# Changing a minibinder against a bacterial archease domain-containing protein

The target is a bacterial archease domain-containing protein, or possibly one domain of it: MKKNYKFLEHTADLKVQTEGKNLEELFLNVLTAVFEACRPEIKNKKLKFRKINIKAEDLESLLINFLSEVLYLSDINNEIYFKARFDKLTHQELIAEICGYKVERFGLEIKAVTWHDLEIKKQKRKWQATILFDI

The starting design is a minibinder of 74 residues: NSLEELMLQVSDSMSLSEAIDAFFAARGRQDAREAELRAQGATEAELDEFRRQMREINERADDELIEREARRAQ

Predicted starting complex, target first:
């Protein structure tokens, strides 16, 4: 019996736009926005700390690599993150420690950050980022 | 480099945000001390013992924070 079907791609997206007066604030605001969007259920407020050390060719790649890494850590540890200590943050290198809580469940699953419609710009004294996530 | 510099005490007057920043600062000092020990020729066994001591200190501080936040919620 021949199969008469085909698989169609259907992807829901989350678009986030954030601002910051500097790169540290910009990256922190993206971090918090992402994990607020997950609608986490938290029972235990014991702090969890994770270290991040990444490099990239440019700022857009650095932001993608940062978000990919925090989403990965969130997935393997069942955590969300909401504060950071930045030890180094240039356009090509990020060394940080992030903290958050264990999550009982996620209300929304974010599968990946994408390059689609990614934009980082600086106007006068603030940075703005627009990022699209697969959900 | 005394043990006291590596420890964290949470003041009852600190906000939760301030307490978390103090945790970050203490962890930063611990990282710097580990780098110093390695630069001075510490063995991996010595570094493992240092890390164990830091985990114990940090866990105690975490437990104290949880207890403080429970008291403030009453």
């Amino acid at each position: 019996m021949k199969k008469n079907y085909k698989f169609l791609e259907h992807t829901a997206d989350l678009k986030v736009q954030t601002e910051g007066k500097n790169l540290e604030e910009l990256f922190l605001n993206v971090l918090t926005a992402v994990f607020e969007a997950c609608r986490p259920e938290i029972k235990n407020k014991k702090l969890k700390f994770r270290k991040i050390n990444i490099k990239a060719e440019d700022l857009e790649s650095l932001l993608i690599n940062f978000l990919s890494e925090v989403l990965y850590l969130s997935d393997i540890n069942n955590e969300i993150y909401f504060k950071a200590r930045f030890d180094k943050l240039t356009h090509q290198e990020l060394i940080a420690e992030i903290c958050g809580y264990k999550v009982e469940r996620f209300g929304l699953e974010i599968k990946a950050v994408t390059w689609h419609d990614l934009e980082i710009k600086k106007q006068k004294r603030k940075w703005q980022a627009t990022i699209l996530f697969d959900i | 480099n005394s043990l006291e510099e590596l420890m964290l005490q949470v003041s009852d007057s600190m906000s939760l945000s301030e307490a978390i920043d103090a945790f970050f600062a203490a962890r930063g000092r611990q990282d710097a001390r580990e780098a110093e020990l390695r630069a001075q020729g510490a063995t991996e066994a010595e570094l493992d013992e240092f890390r164990r001591q830091m985990r114990e200190i940090n866990e105690r501080a975490d437990d104290e924070l949880i207890e403080r936040e429970a008291r403030r919620a009453q």

The site on the target spans several strands and a neighboring loop. The strands place nonpolar F49, F82, A84 and C99 among charged K51, K83, R85 and E97, while the loop carries K45, K46 and L47. The binder's first helix lies against the strands, packing through I20, F23 and F24 and forming salt bridges through D21, R27 and D31. Its second helix meets the loop.

All structures and effects described here come from computer prediction, not from measurement. Each design is made from, and compared with, the best so far, called the template.

## F to W at position 24, D to E at 62, I to E at 66

Binder F24 sits against target F49, K83 to R85 and E97 to C99, with a backbone hydrogen bond to R85. On the second helix, D62 grazes target K46 and L47, and I66 rests on K46.

The design ranks about level with the template, which stays. W24 keeps most of the packing and hydrogen bonds to target E97, but E62 and E66 contribute little contact, and binder I20 and F23 leave target L47. Gains and losses may cancel.

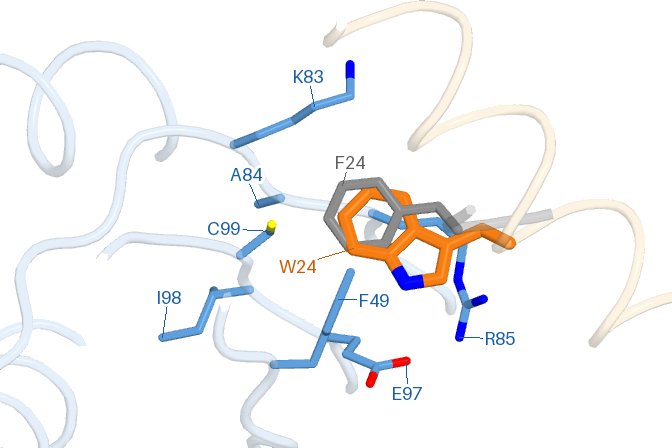
F to W at position 24 beside target F49, R85 and E97, with the old side chain gray, the new one orange and target residues blue. Each close-up shows one of several predicted models, with close polar atoms joined by dashes; the text goes by what most predictions agree on, which may be fewer bonds.

## F to Q at position 24, R to E at 27, I to W at 66

Binder F24 covers the strands, R27 lies against target F49 and pairs with E97, and I66 touches target K46. With these replaced, the design ranks far lower and has no reliable placement on the target. Plausibly, Q24 is too polar for its surroundings and E27 repels target E97, though neither change is tested alone.

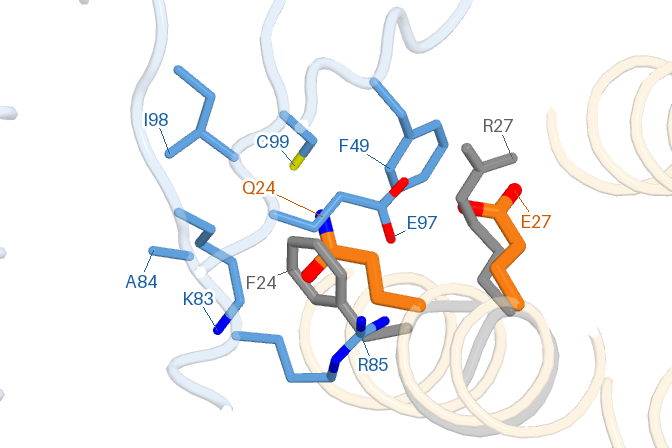
F to Q at position 24 and R to E at 27, overlaid on the template's pose near target F49 and E97.

## G to Q at position 28, E to W at 59, L to Y at 65

In the template, G28 just reaches target R85, E59 forms a salt bridge with target K46, and L65 leans on target L47. The changes are predicted to weaken binding greatly. The complex is too uncertain to show why, but all three side chains grow, so crowding is possible.

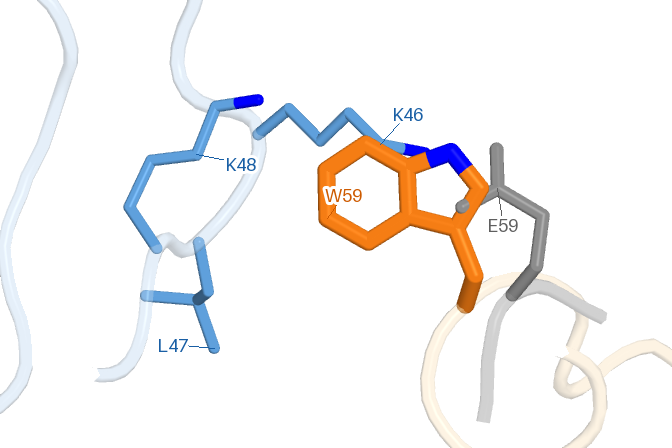
E to W at position 59, superimposed on the template's pose by target K46, L47 and K48.

## D to L at position 31, E to V at 59, I to M at 66

Binder D31 pairs with target K51 and R85, although it lies near the like-charged E97. Binder E59 and I66 both contact target K46. This design falls far below the template, and its position on the target is unresolved. Nonpolar side chains cannot form salt bridges, so removing two acids that face basic residues may be the cost.

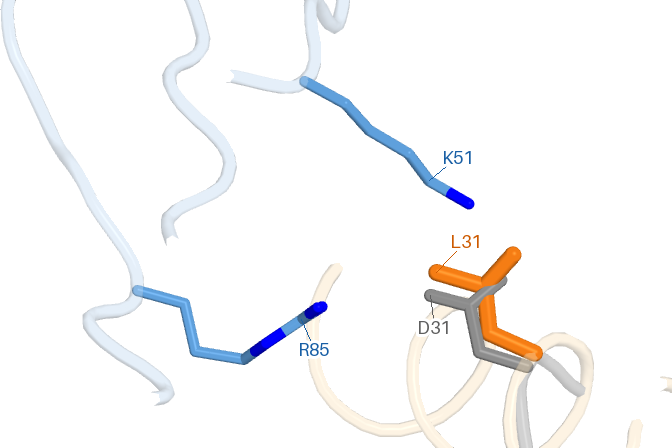
D to L at position 31, laid over the template's pose near target K51 and R85.

## R to I at position 27

Binder R27 packs against target F49 and E97 and offers E97 an opposite charge. On its own, this change ranks far lower. I27 still touches both residues, but the salt bridge is gone, and new contacts from binder I20 and D62 do not compensate. The charge of arginine therefore seems to matter here beyond its packing.

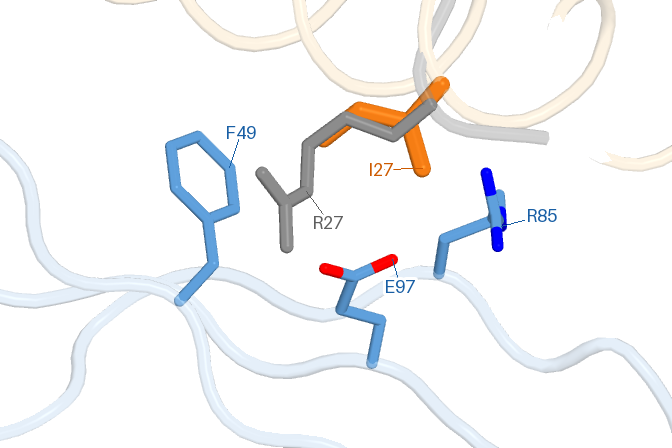
R to I at position 27, with target F49, R85 and E97.

## F to E at position 24, R to M at 27, D to Y at 31

These residues line one face of the first helix: F24 covers the strands, R27 pairs with target E97, and D31 with target K51 and R85. Predicted binding weakens sharply, and no dependable complex emerges. The likely trouble is that two salt-bridging residues disappear while an acid enters a packed position near target E97.

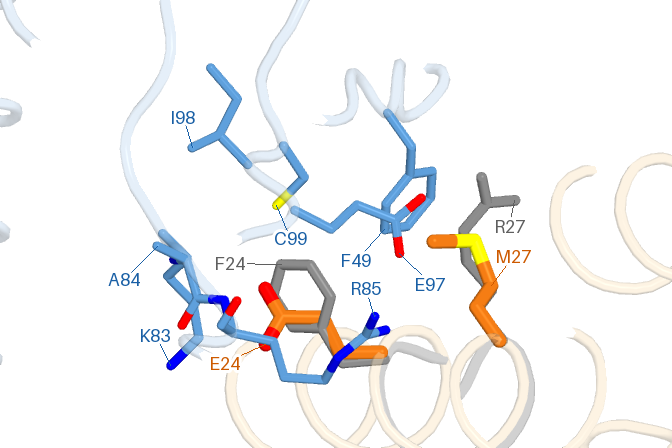
F to E at position 24 and R to M at 27, overlaid on the template's pose by target F49, R85 and E97.

## D to A at position 21, E to L at 59, D to G at 63

Binder D21 forms a salt bridge with target K83, while E59 and D63 each form one with target K46. The design ranks lower. A21 and G63 make no lasting contact, and L59 only brushes target K46. Losing these charge pairs together probably accounts for the drop, and glycine may also loosen the helix.

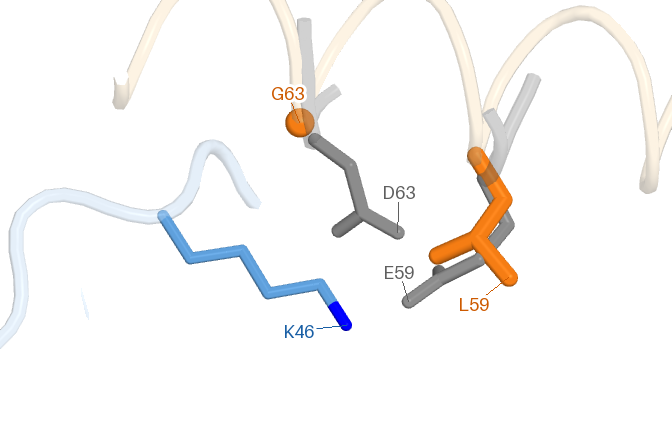
E to L at position 59 and D to G at 63, beside target K46.

## D to I at position 21, R to K at 27, E to H at 59

Binder D21, R27 and E59 pair with target K83, E97 and K46, respectively. A far lower ranking follows, without a trustworthy arrangement of the two chains. Keeping a positive charge at position 27 is not enough in this combination, though lysine's shorter reach cannot be separated from the loss of two acids.

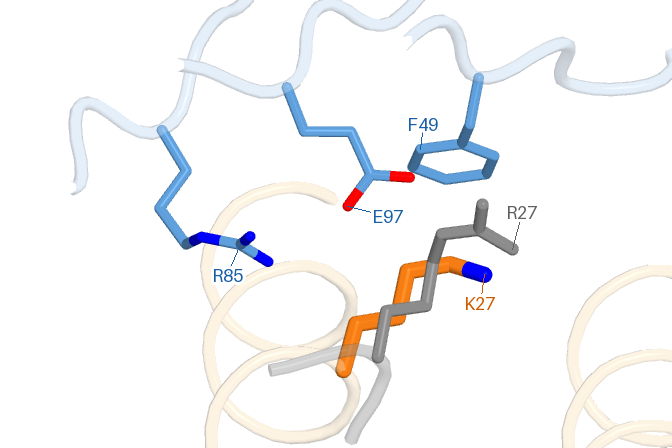
R to K at position 27, near target F49, R85 and E97.

## F to M at position 24

The ring of binder F24 touches target F49 and the strand segments around A84 and C99. Methionine is predicted to strengthen binding, and this design becomes the template. M24 gives up target F49 but retains the other packing and the backbone hydrogen bond to R85. The contacts alone do not explain the gain; a flexible nonpolar chain may fit more easily than a rigid ring.

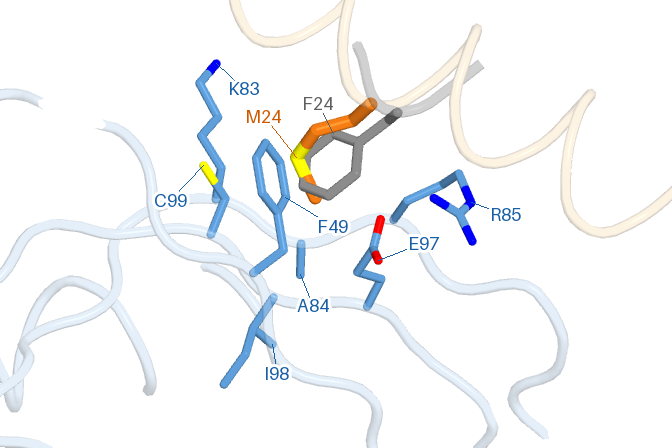
F to M at position 24, among target F49, A84, R85 and C99.

## F to W at position 23, M to W at 24, D to W at 31

Binder F23 rests on target L47 and F49, M24 lies across the strands, and D31 pairs with target K51 and R85. The result ranks far lower, with its docking left uncertain. Because W24 is tolerated in an earlier design, the other two changes or the combined bulk are the likelier causes.

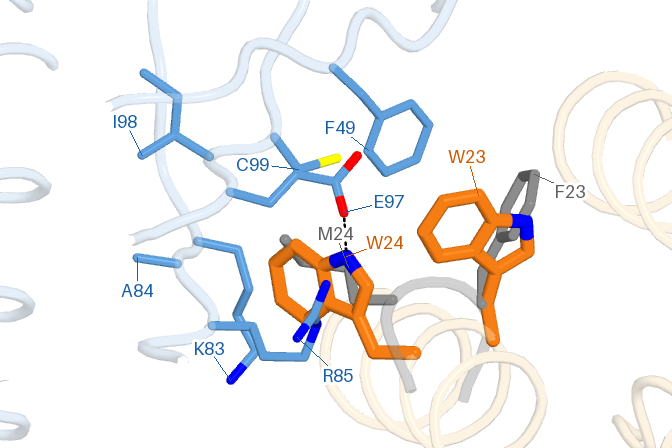
M to W at position 24 and F to W at 23, with target F49, R85 and C99.

## M to R at position 24

Binder M24 contacts target A84 and C99, with K83 and R85 alongside. This single change greatly weakens predicted binding, and the binder finds no convincing placement. Although target E97 is close, a positive charge packed between two basic target residues is probably unfavorable.

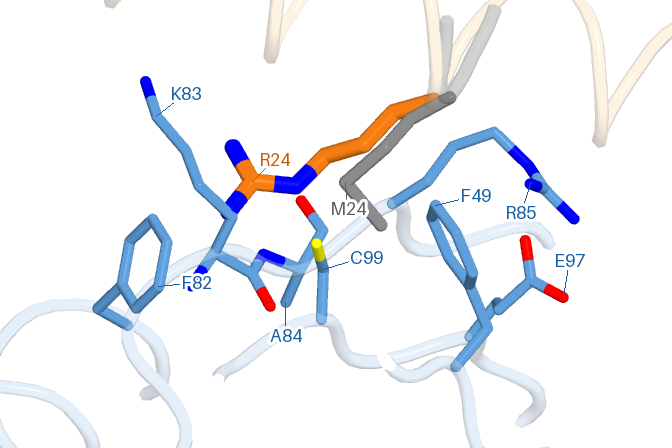
M to R at position 24, set onto the template's pose among target K83, R85 and E97.

## L to P at position 8, M to L at 24, R to E at 55

Of these binder residues, only M24 steadily touches the target, on the strands. L8 is in a loop and R55 in the second helix.

The design ranks higher, and all three changes carry forward. L24 regains target F49, loses I98 and keeps the backbone hydrogen bond, while binder I20 now reaches target C99. Since P8 and E55 stay off the interface, leucine's compact nonpolar shape is a plausible cause, though it is not isolated.

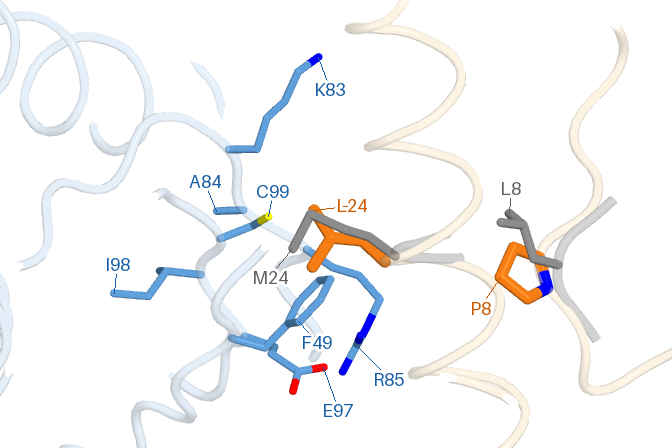
M to L at position 24 and L to P at 8, with target F49, R85 and C99.

## I to R at position 20, R to K at 27, D to H at 62

In this template, I20 nestles among target L47, F82, K83 and C99. Binder R27 pairs with target E97, and D62 hydrogen bonds to the backbone of target L47. Modelled binding is much weaker, and the new contacts cannot be read reliably. A charge in the largely nonpolar surroundings of position 20 is one suspect, and K27 again appears in a low-ranking design.

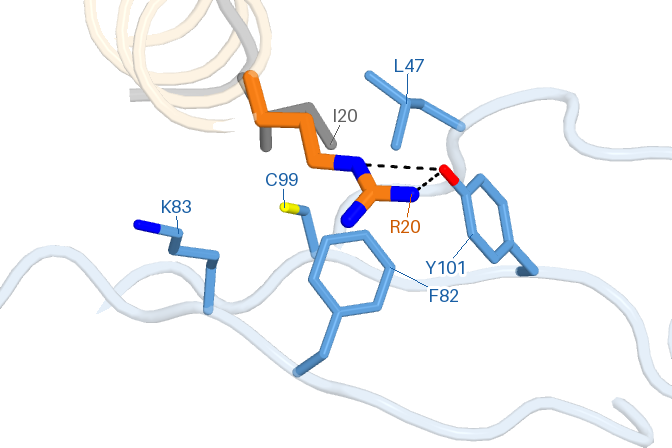
I to R at position 20, beside target L47, F82, K83 and C99.

## E to D at position 5, E to D at 59, D to N at 62

Binder E5, in a loop, has no regular target partner. E59 pairs with target K46, and D62 bonds to the backbone of target L47.

Ranking higher, this design takes over as the template. N62 keeps the hydrogen bond and also packs against target K46 and L47, whereas D5 and D59 make no stable contact. A neutral amide may settle against the loop more readily than an acid, but the credit could be shared. The salt bridge from position 59 appears dispensable here.

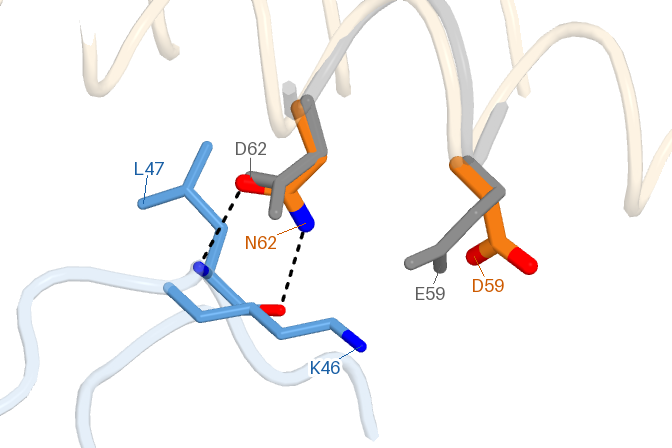
D to N at position 62 and E to D at 59, by target K46 and L47.

## M to P at position 7, S to D at 17, F to Y at 50

Binder S17 hydrogen bonds to target K83, while M7 in a loop and F50 in the second helix lie outside the interface. The ranking is essentially unchanged, so the template is kept. D17 forms a salt bridge with target K83, but binder D21 stops packing on that lysine, which may offset it. P7 and Y50 gain no steady partners.

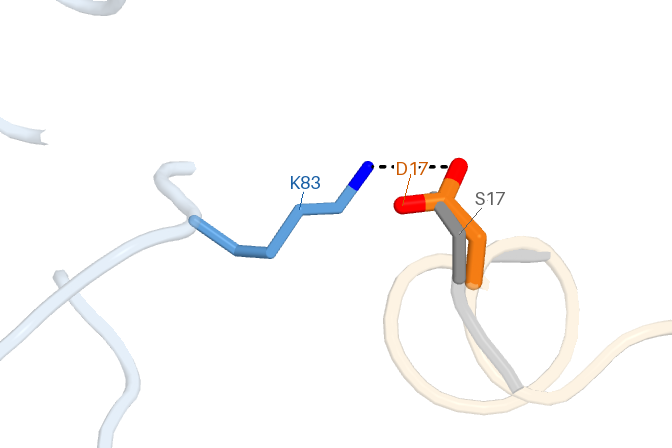
S to D at position 17, next to target K83.

## L to W at position 16, I to W at 20, N to W at 62

Binder L16 skims target Y101, I20 fills the space by target F82 and C99, and N62 holds the target loop. The design ranks far lower and yields no credible binding geometry. Three tryptophans may be too bulky, and W62 lacks the amide suited to the loop's backbone.

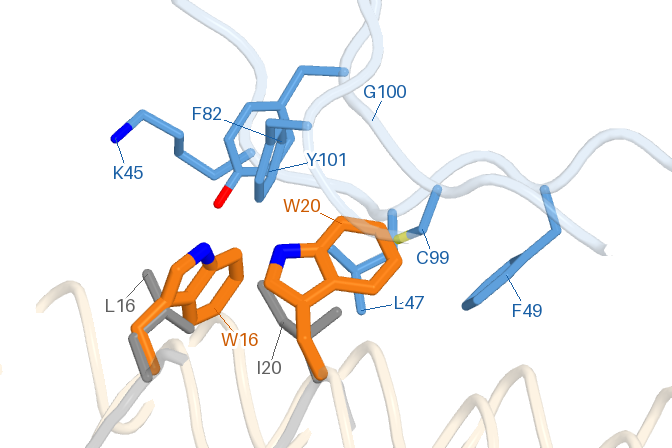
I to W at position 20 and L to W at 16, overlaid on the template's pose near target L47, F82 and Y101.

## The resulting design and what the target wants

The best design carries D5, P8, L24, E55, D59 and N62, ranks far higher than the start and has a confidently predicted interface: NSLEDLMPQVSDSMSLSEAIDAFLAARGRQDAREAELRAQGATEAELDEFRRQMEEINDRANDELIEREARRAQ

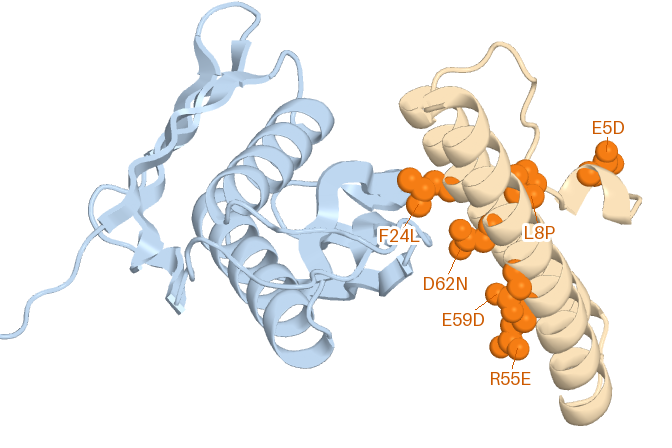
The whole complex, with the target pale blue, the binder pale orange and side chains that differ from the start as orange spheres.

The predictions favor a nonpolar center on the binder's first helix, with I20 and F23 covering the area around target L47, F49 and F82. Position 24 does best with a medium-sized nonpolar side chain: methionine ranks above phenylalanine, and leucine appears in the best design.

Around that center, they favor complementary polar groups. Binder R27 against target E97 has the most direct support. Binder D31 pairs with target K51 and R85, and binder S17 and D21 engage target K83. On the second helix, N62 hydrogen bonds to the target loop while L65 and I66 pack against it.

The predictions argue against arginine at position 24 and isoleucine at 27. Less directly, because the changes come in groups, they also disfavor other polar residues in the center, stripping several acids from the rim, and introducing several bulky aromatic side chains at once.